# Shaping a minibinder against NADH-quinone oxidoreductase subunit C

The target is subunit C of NADH-quinone oxidoreductase from Bacteroidota, possibly a single domain of it. The site spans a helical patch, neighbouring strands and a stretch of loop.

Target sequence: MITNDIVLLLKTKFTEHVIVQVDENASPKAIVIEAANLLDVCKELHANEKTYFDMLSCITGLDNGPEAGTMEVVYNLYSIPYEISLMIRVVISRKDPEVSSVTEVWKTADWLEREIYDMFGIWFTGHPDMRRILMPADWEGYPLRKDYQQQEYYRGIKVEY

Starting binder, 72 residues: SREERLYEFLRLIIREFFRKYGNSTNITVKDAAEFFKEMYRKYGPDYDFNEEDLSYLYARFLIFFKSFKRNR

Computed backbone of the complex, before any changes:
């Protein structure tokens, strides 16, 4: 099975700990990896002849909420030559949420990462120009967070441009 | 460029979405679809979009909407 081959490849190239969880029931199949290894894992999946994930189709964010104290970033990868899809997930702290940028692997990540920063406040370290892209530059707060409230909405209304 | 026009429209509809629904808890996919149609009818003619552009914009908006529903 291709997902198991990818898991084995990553454990061999990095360490057993790089794989936090495998969600065999997800569609597409999902691998949760250690956030600290994201960039190197993406480079490997992009360049390795057995995987050749040459497309990044989508980046999405998930706020697990203030009680759980975590957020997630989900990367939808596609290999055109092999016609396979893979979902890579990382779990990060909601306090100082940060993960490495993958713009050096896929150029399409440039503004996709800016969208996630804009909506969730997740910082992508190494991104060449990290700033809001959807909301106005002076917008207060991160509108897709679970605890985004009327206070921030009212302030946005007062400062309308 | 064409990409810049697409992104400008996407900014517009997402900002208007938050203005109308930013504090809503019960918005449905039907509401979102009707909202997109209203925004396209109201503002879209100024952008000279073709059918491919419209399909792209609708898909991008629905991805955003699903993220809004999941997280809010």
């Amino acid at each position: 099975m291709i997902t198991n081959d990818i898991v084995l490849l990553l454990k061999t190239k990095f360490t057993e700990h790089v794989i936090v969880q495998v969600d065999e029931n997800a569609s597409p199949k999902a691998i949760v990896i250690e956030a600290a290894n994201l960039l190197d894992v993406c480079k490997e999946l992009h360049a390795n002849e057995k995987t050749y994930f040459d497309m990044l189709s989508c980046i999405t964010g998930l706020d697990n909420g203030p009680e759980a104290g975590t957020m997630e970033v989900v990367y939808n990868l596609y290999s055109i030559p092999y016609e396979i899809s893979l979902m890579i997930r990382v779990v990060i702290s909601r306090k100082d949420p940060e993960v490495s940028s993958v713009t050096e692997v896929w150029k399409t990540a440039d503004w996709l990462e800016r969208e996630i920063y804009d909506m969730f406040g997740i910082w992508f370290t190494g991104h060449p120009d990290m700033r809001r892209i959807l909301m106005p530059a002076d917008w207060e707060g991160y509108p897709l967070r679970k605890d985004y409230q009327q206070q921030e909405y009212y302030r946005g209304i007062k400062v309308e441009y | 460029s064409r990409e810049e026009r697409l992104y400008e429209f996407l900014r517009l509809i997402i900002r208007e979405f938050f203005r109308k629904y930013g504090n809503s808890t019960n918005i449905t996919v039907k509401d979102a679809a009707e909202f997109f149609k209203e925004m396209y009818r109201k503002y879209g003619p100024d952008y000279d979009f073709n059918e491919e552009d419209l399909s792209y914009l609708y898909a991008r908006f629905l991805i955003f909407f699903k993220s809004f529903k999941r997280n809010r």

All structures and outcomes here are computed, not measured, and real binding may differ. Each step alters the template, meaning the best design so far, and is judged against it. Changes always refer to binder residues.

## The first helix and the binder's tail

What happens when the first helix receives p.Arg15Gln?

Result: Predicted binding is stronger, and this becomes the template. Like arginine, glutamine hydrogen-bonds to the backbone of target Leu134 and rests against Met135 and Pro136. The contacts do not explain the gain, though a neutral, less flexible side chain may make the same bond more cheaply.

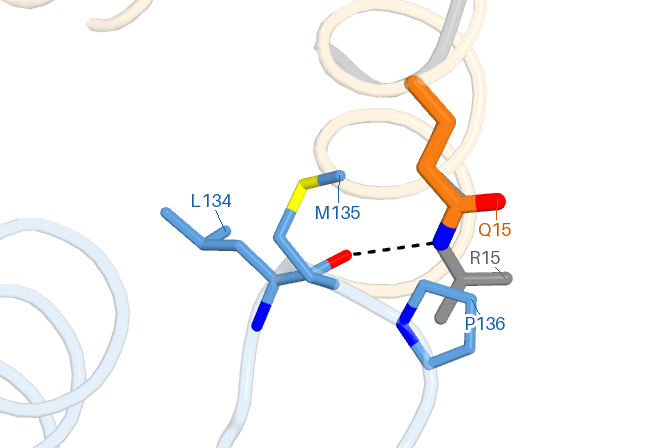
The change p.Arg15Gln beside target Leu134, Met135 and Pro136, with the old side chain gray, the new one orange and target residues blue. In every panel, a dashed line is a polar contact in that particular model; the text goes by what most predictions agree on, which may be fewer bonds.

How does p.Leu10Ile fare with p.Arg72Gln at the tail?

Result: The pair is a far poorer predicted binder. Either side chain at 10 only grazes target Leu134. Residue 72 gives up its bond to the target's Pro143 backbone and its packing against Leu144 and Tyr148, forming a backbone hydrogen bond to Lys146 instead. Either change could be responsible.

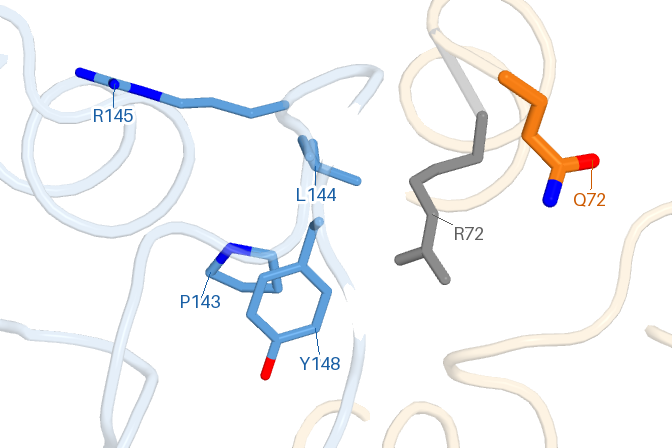
The change p.Arg72Gln near target Pro143, Leu144, Arg145 and Tyr148.

## Polar contacts and the third helix

What comes of p.Gln15Ile together with p.Arg60Ala in the third helix?

Result: Predicted binding is much weaker, and the complex cannot be modelled reliably. Isoleucine cannot donate glutamine's hydrogen bond to target Leu134, and alanine cannot form arginine's salt bridge with target Glu115. Both losses may matter.

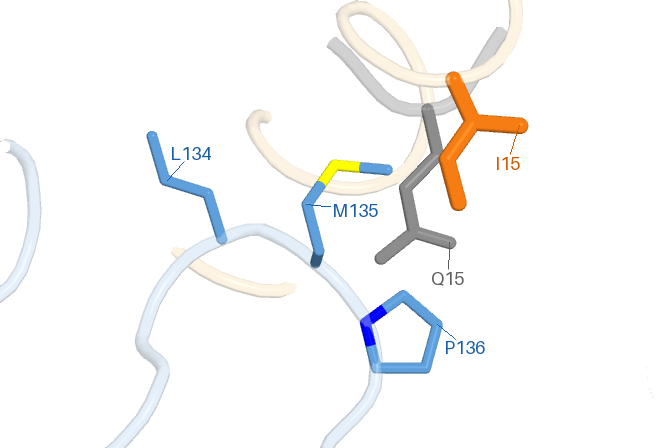
The change p.Gln15Ile beside target Leu134, Met135 and Pro136.

And two leucines in the third helix, p.Phe64Leu and p.Asn71Leu?

Result: These are expected to hurt badly, leaving the binder's placement uncertain. In the template, Phe64 lies against target Leu144, while Asn71 touches target Leu62 and Phe120 and bonds to the Asp63 backbone. Leucine offers neither a ring nor a polar group, but the two effects cannot be separated.

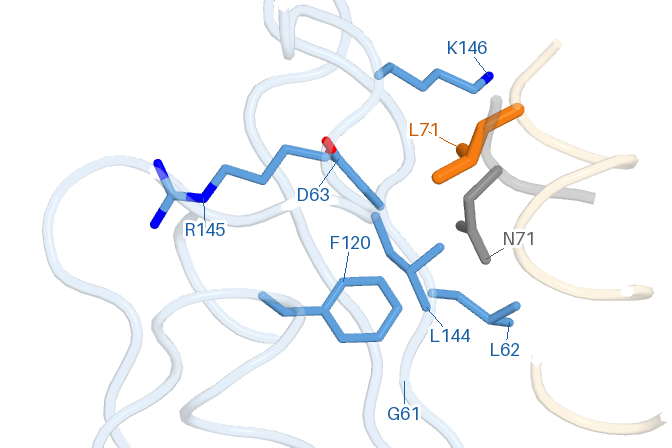
The change p.Asn71Leu near target Leu62, Asp63 and Phe120.

What does reversing a charge in the first helix, p.Arg19Asp, do?

Result: The variant is inferior by the score. A backbone-to-backbone bond with target Glu160 gives way to a salt bridge with target Arg155, and binder Arg72 leaves target Tyr148. A new charge pair need not be a net gain, perhaps because it competes with water.

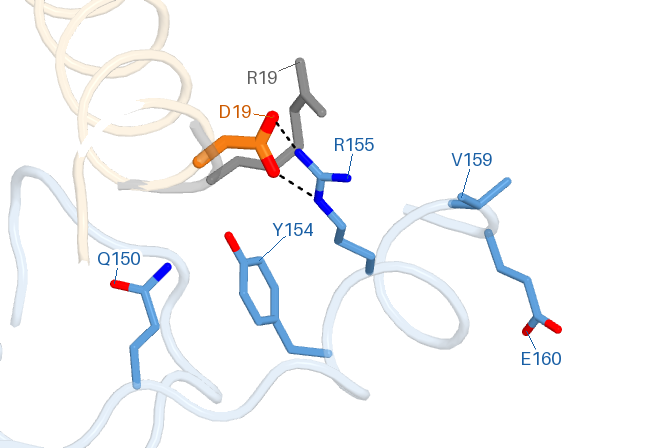
The change p.Arg19Asp near target Arg155 and Glu160.

Where do p.Tyr7Asn and p.Ser67Glu take the design?

Result: Predicted binding is far weaker, with no trustworthy model of the complex. The template's Tyr7 covers target Trp111, Ile133 and Leu134 and hydrogen-bonds to Glu115, a span asparagine probably cannot match. Binder Ser67 only brushes target Gly61, Phe120 and Leu144.

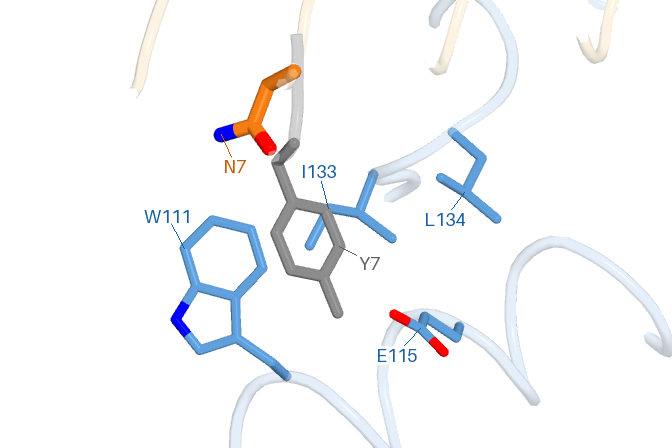
The change p.Tyr7Asn beside target Trp111, Glu115, Ile133 and Leu134.

What about p.Ser67Glu alone?

Result: It is a poorer predicted binder, though less severely so, which implicates Asn7 in the previous step. Glutamate reaches target Thr60, Phe120 and Leu144 and bonds to the Gly61 backbone. Burying a charge among these largely nonpolar neighbours may cost more than the contacts repay.

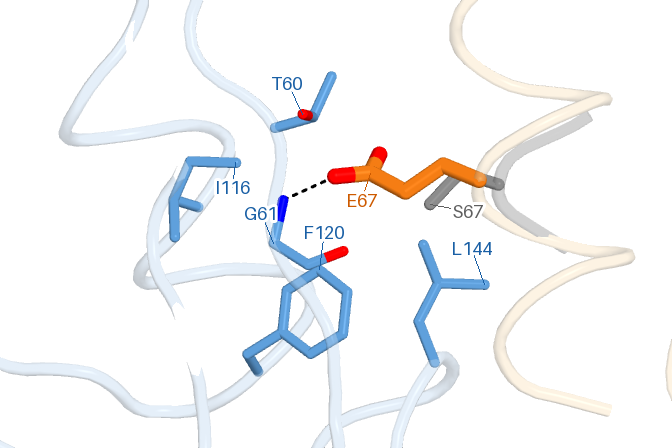
The change p.Ser67Glu among target Thr60, Gly61, Phe120 and Leu144.

How does p.Ser67Met do alongside p.Arg60Lys?

Result: This is a better predicted binder, and both changes enter the template. Lysine keeps the salt bridge with target Glu115. Methionine fills the space serine left, packing against target Thr60, Ile116, Phe120 and Leu144 without bringing a charge. That is a plausible source of the gain, although lysine may contribute.

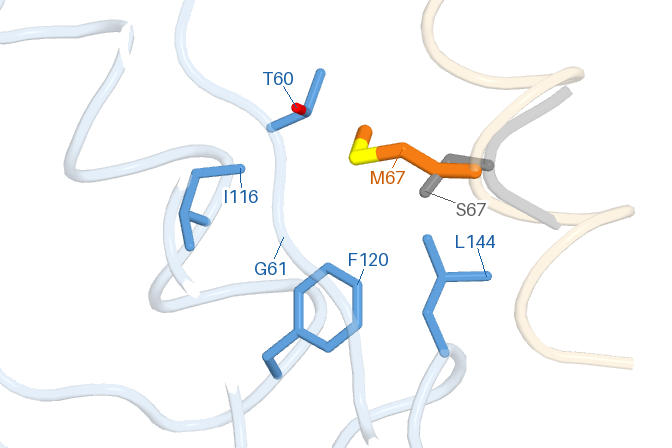
The change p.Ser67Met among target Thr60, Ile116, Phe120 and Leu144.

## Along the target's loop

What follows from p.Gln15Val with p.Phe68Trp in the third helix?

Result: The combination is expected to hurt. Tryptophan meets target Leu144 as phenylalanine does, finding no new partner. Valine touches target Pro136 but loses Met135 and the Leu134 backbone bond, which makes it the likelier cause.

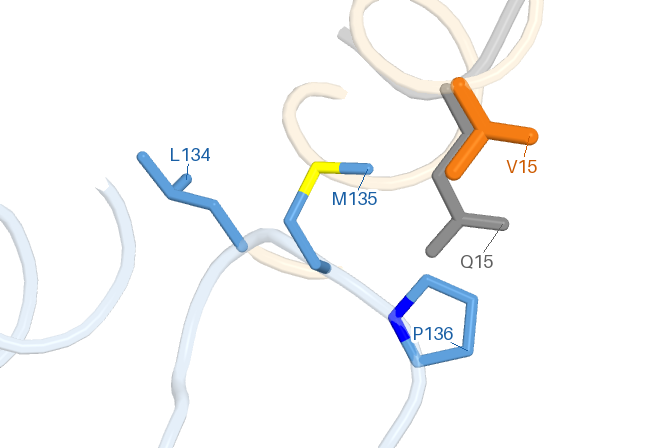
The change p.Gln15Val beside target Leu134, Met135 and Pro136.

What if p.Arg19Trp accompanies p.Arg72Gln?

Result: Predicted binding is about the same, so the template stays. Residue 19 goes from skimming target Tyr153 to packing against Val159, and residue 72 again trades its bond to target Pro143 for one to Lys146. Gln72 being tolerated here casts suspicion on Ile10 earlier, though the template and partner change differ.

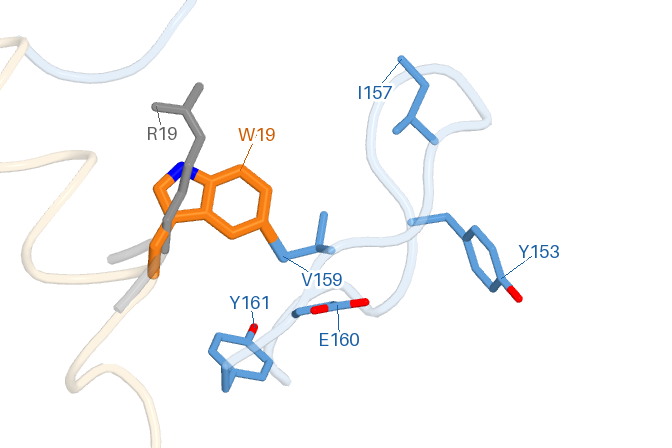
The change p.Arg19Trp near target Tyr153 and Val159.

How do p.Gln15Asn and p.Phe18Ile compare with the template?

Result: They are inferior by the score. The shorter asparagine keeps target Met135 but misses Pro136 and the Leu134 backbone. Isoleucine retains target Met135 and Pro143 but loses phenylalanine's reach to Met119 and Leu144. New bonds to target Gln150 and Tyr161 apparently do not compensate.

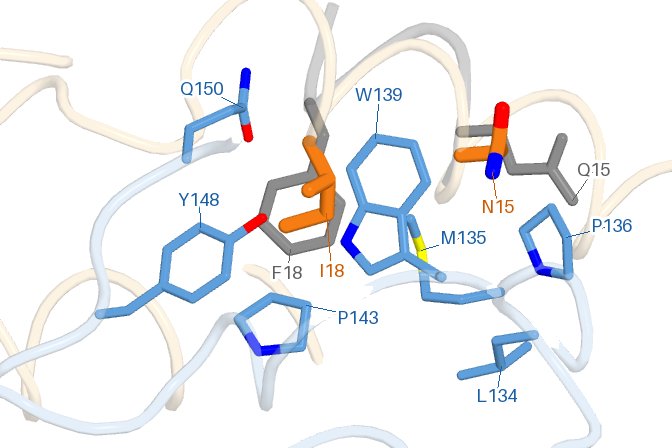
The changes p.Phe18Ile and p.Gln15Asn near target Leu134, Met135, Pro136 and Pro143.

What is the effect of p.Glu3Arg with p.Ile14Thr, both in the first helix?

Result: Predicted binding is essentially unchanged, and neither is adopted. Residue 3 still leans on target Trp111, and residue 14 on target Leu134. These positions seem tolerant, unless opposing effects cancel.

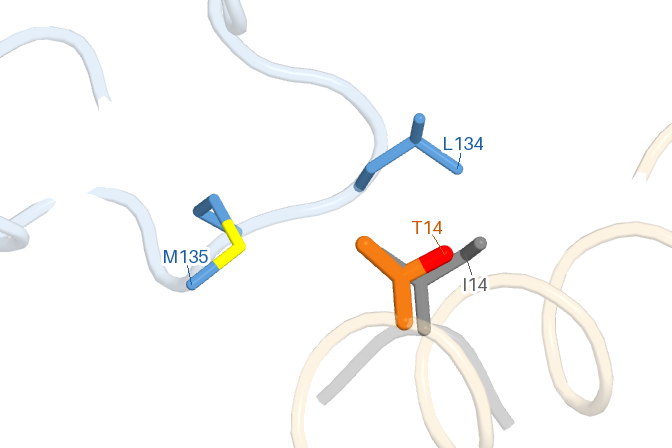
The change p.Ile14Thr beside target Leu134 and Met135.

What does swapping an amide for an acid, p.Gln15Glu, bring?

Result: It gives a much poorer predicted binder. Contact with target Pro136 remains, but Met135 and the Leu134 backbone bond are lost. Glutamate has glutamine's shape but cannot donate a hydrogen bond, and its charge may add a penalty. This suggests position 15 needs a donor with enough reach.

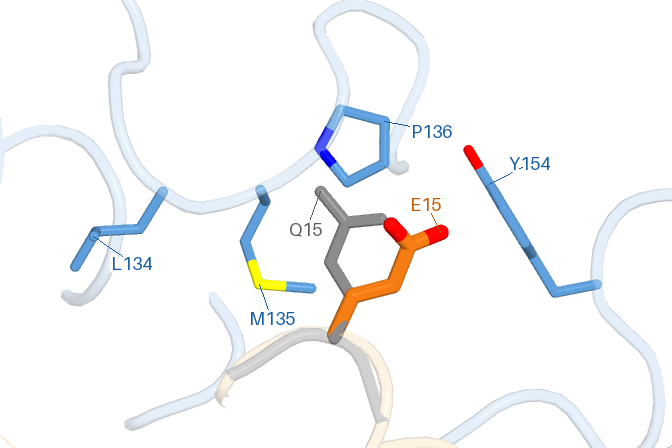
The change p.Gln15Glu beside target Leu134, Met135 and Pro136.

How does p.Leu10Tyr fare with p.Leu62Gln in the binder's third helix?

Result: The design is superior by the score and becomes the template. Tyrosine settles against target Leu134, which leucine only grazed. Binder residue 62 has no consistent target contact in either form. The added ring may explain the gain, but an indirect effect of Gln62 remains possible.

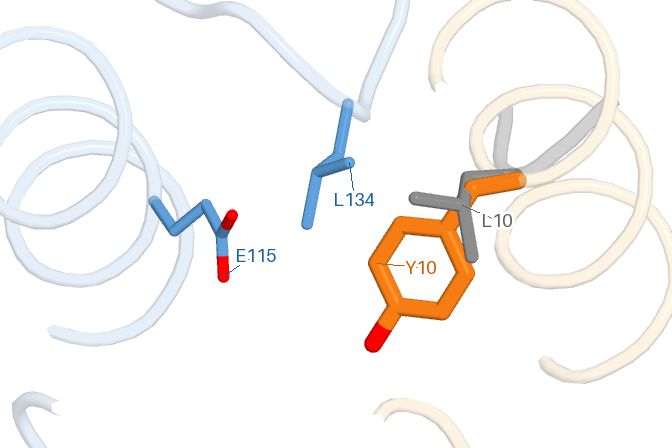
The change p.Leu10Tyr near target Glu115 and Leu134.

What happens with p.Phe18Met and p.Arg72Leu?

Result: Predicted binding is weaker. Methionine holds target Met135 and Pro143 and gains a backbone bond to Gln150, but loses Met119 and Leu144. Residue 72, only lightly engaged in this template, gains a backbone bond to target Lys146. The missing ring is the more likely cause.

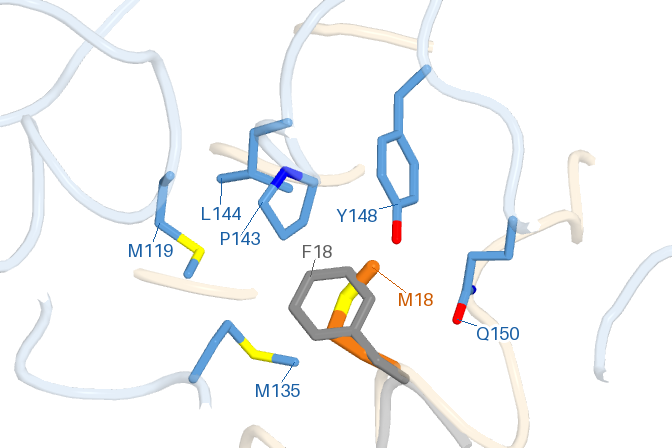
The change p.Phe18Met among target Met119, Met135, Pro143 and Leu144.

And p.Phe18Leu with p.Arg19Asp?

Result: This is also a poorer predicted binder. Leucine, like isoleucine and methionine, misses target Met119 and Leu144. Residue 19 goes from no lasting contact to brushing target Gln150, Val159 and Tyr161. Asp19 was unfavorable alone earlier, so Leu18 cannot take all the blame.

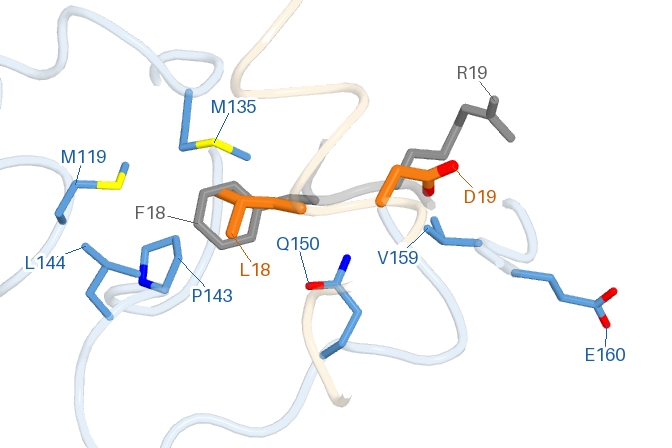
The changes p.Phe18Leu and p.Arg19Asp near target Met119, Met135, Pro143, Leu144 and Val159.

## The helical patch and the strands

What does p.Tyr7Lys do near target Glu115?

Result: It is expected to hurt. No salt bridge forms, and lysine keeps only target Trp111, giving up tyrosine's packing and hydrogen bond with Glu115 and its contact with Ile133. Binder Glu3 also leaves Trp111. The ring and hydroxyl appear more useful here than a complementary charge.

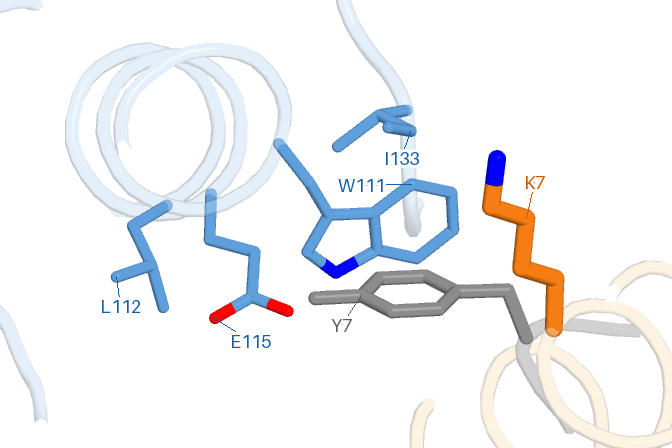
The change p.Tyr7Lys beside target Trp111, Glu115 and Ile133.

What comes of p.Lys60Arg with p.Arg70Ala in the third helix?

Result: Predicted binding is weaker, so the template stands. The salt bridge with target Glu115 persists. Residue 70 stops packing against target Leu62 and makes a backbone bond to Lys146. Losing that packing may be the cost, though the return to Arg60 could also matter.

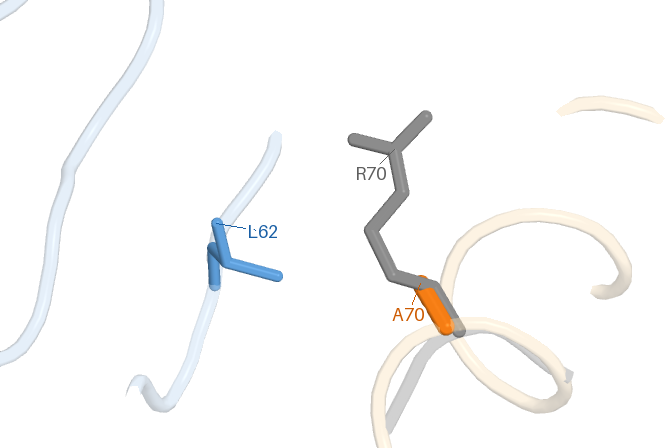
The change p.Arg70Ala beside target Leu62.

## What the target asks of a binder

The best design carries p.Leu10Tyr, p.Arg15Gln, p.Arg60Lys, p.Leu62Gln and p.Ser67Met. It is a far better predicted binder than the start, with a confidently modelled interface.

Final sequence: SREERLYEFYRLIIQEFFRKYGNSTNITVKDAAEFFKEMYRKYGPDYDFNEEDLSYLYAKFQIFFKMFKRNR

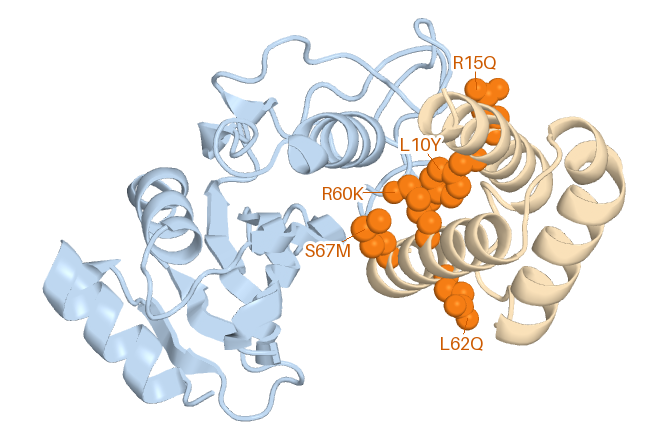
The final complex, with the target pale blue, the binder pale orange and side chains that differ from the start as orange spheres.

On the binder's first helix, the predictions favor Tyr7 spanning target Trp111, Glu115 and Ile133, and a long, neutral donor at 15 for the target's Leu134 backbone. From combined changes, they also point to tyrosine at 10 against target Leu134, and to Phe18 bridging target Met119 and Leu144.

On the third helix, they favor a positive charge at 60 facing target Glu115 and a long nonpolar side chain at 67 against target Ile116, Phe120 and Leu144. Binder Phe64, Phe68, Arg70 and Asn71 complete this face, though none is tested alone.

The predictions argue against acids at binder positions 15, 19 and 67, short or nonpolar side chains at 15, and giving up the rings at 7 and 18.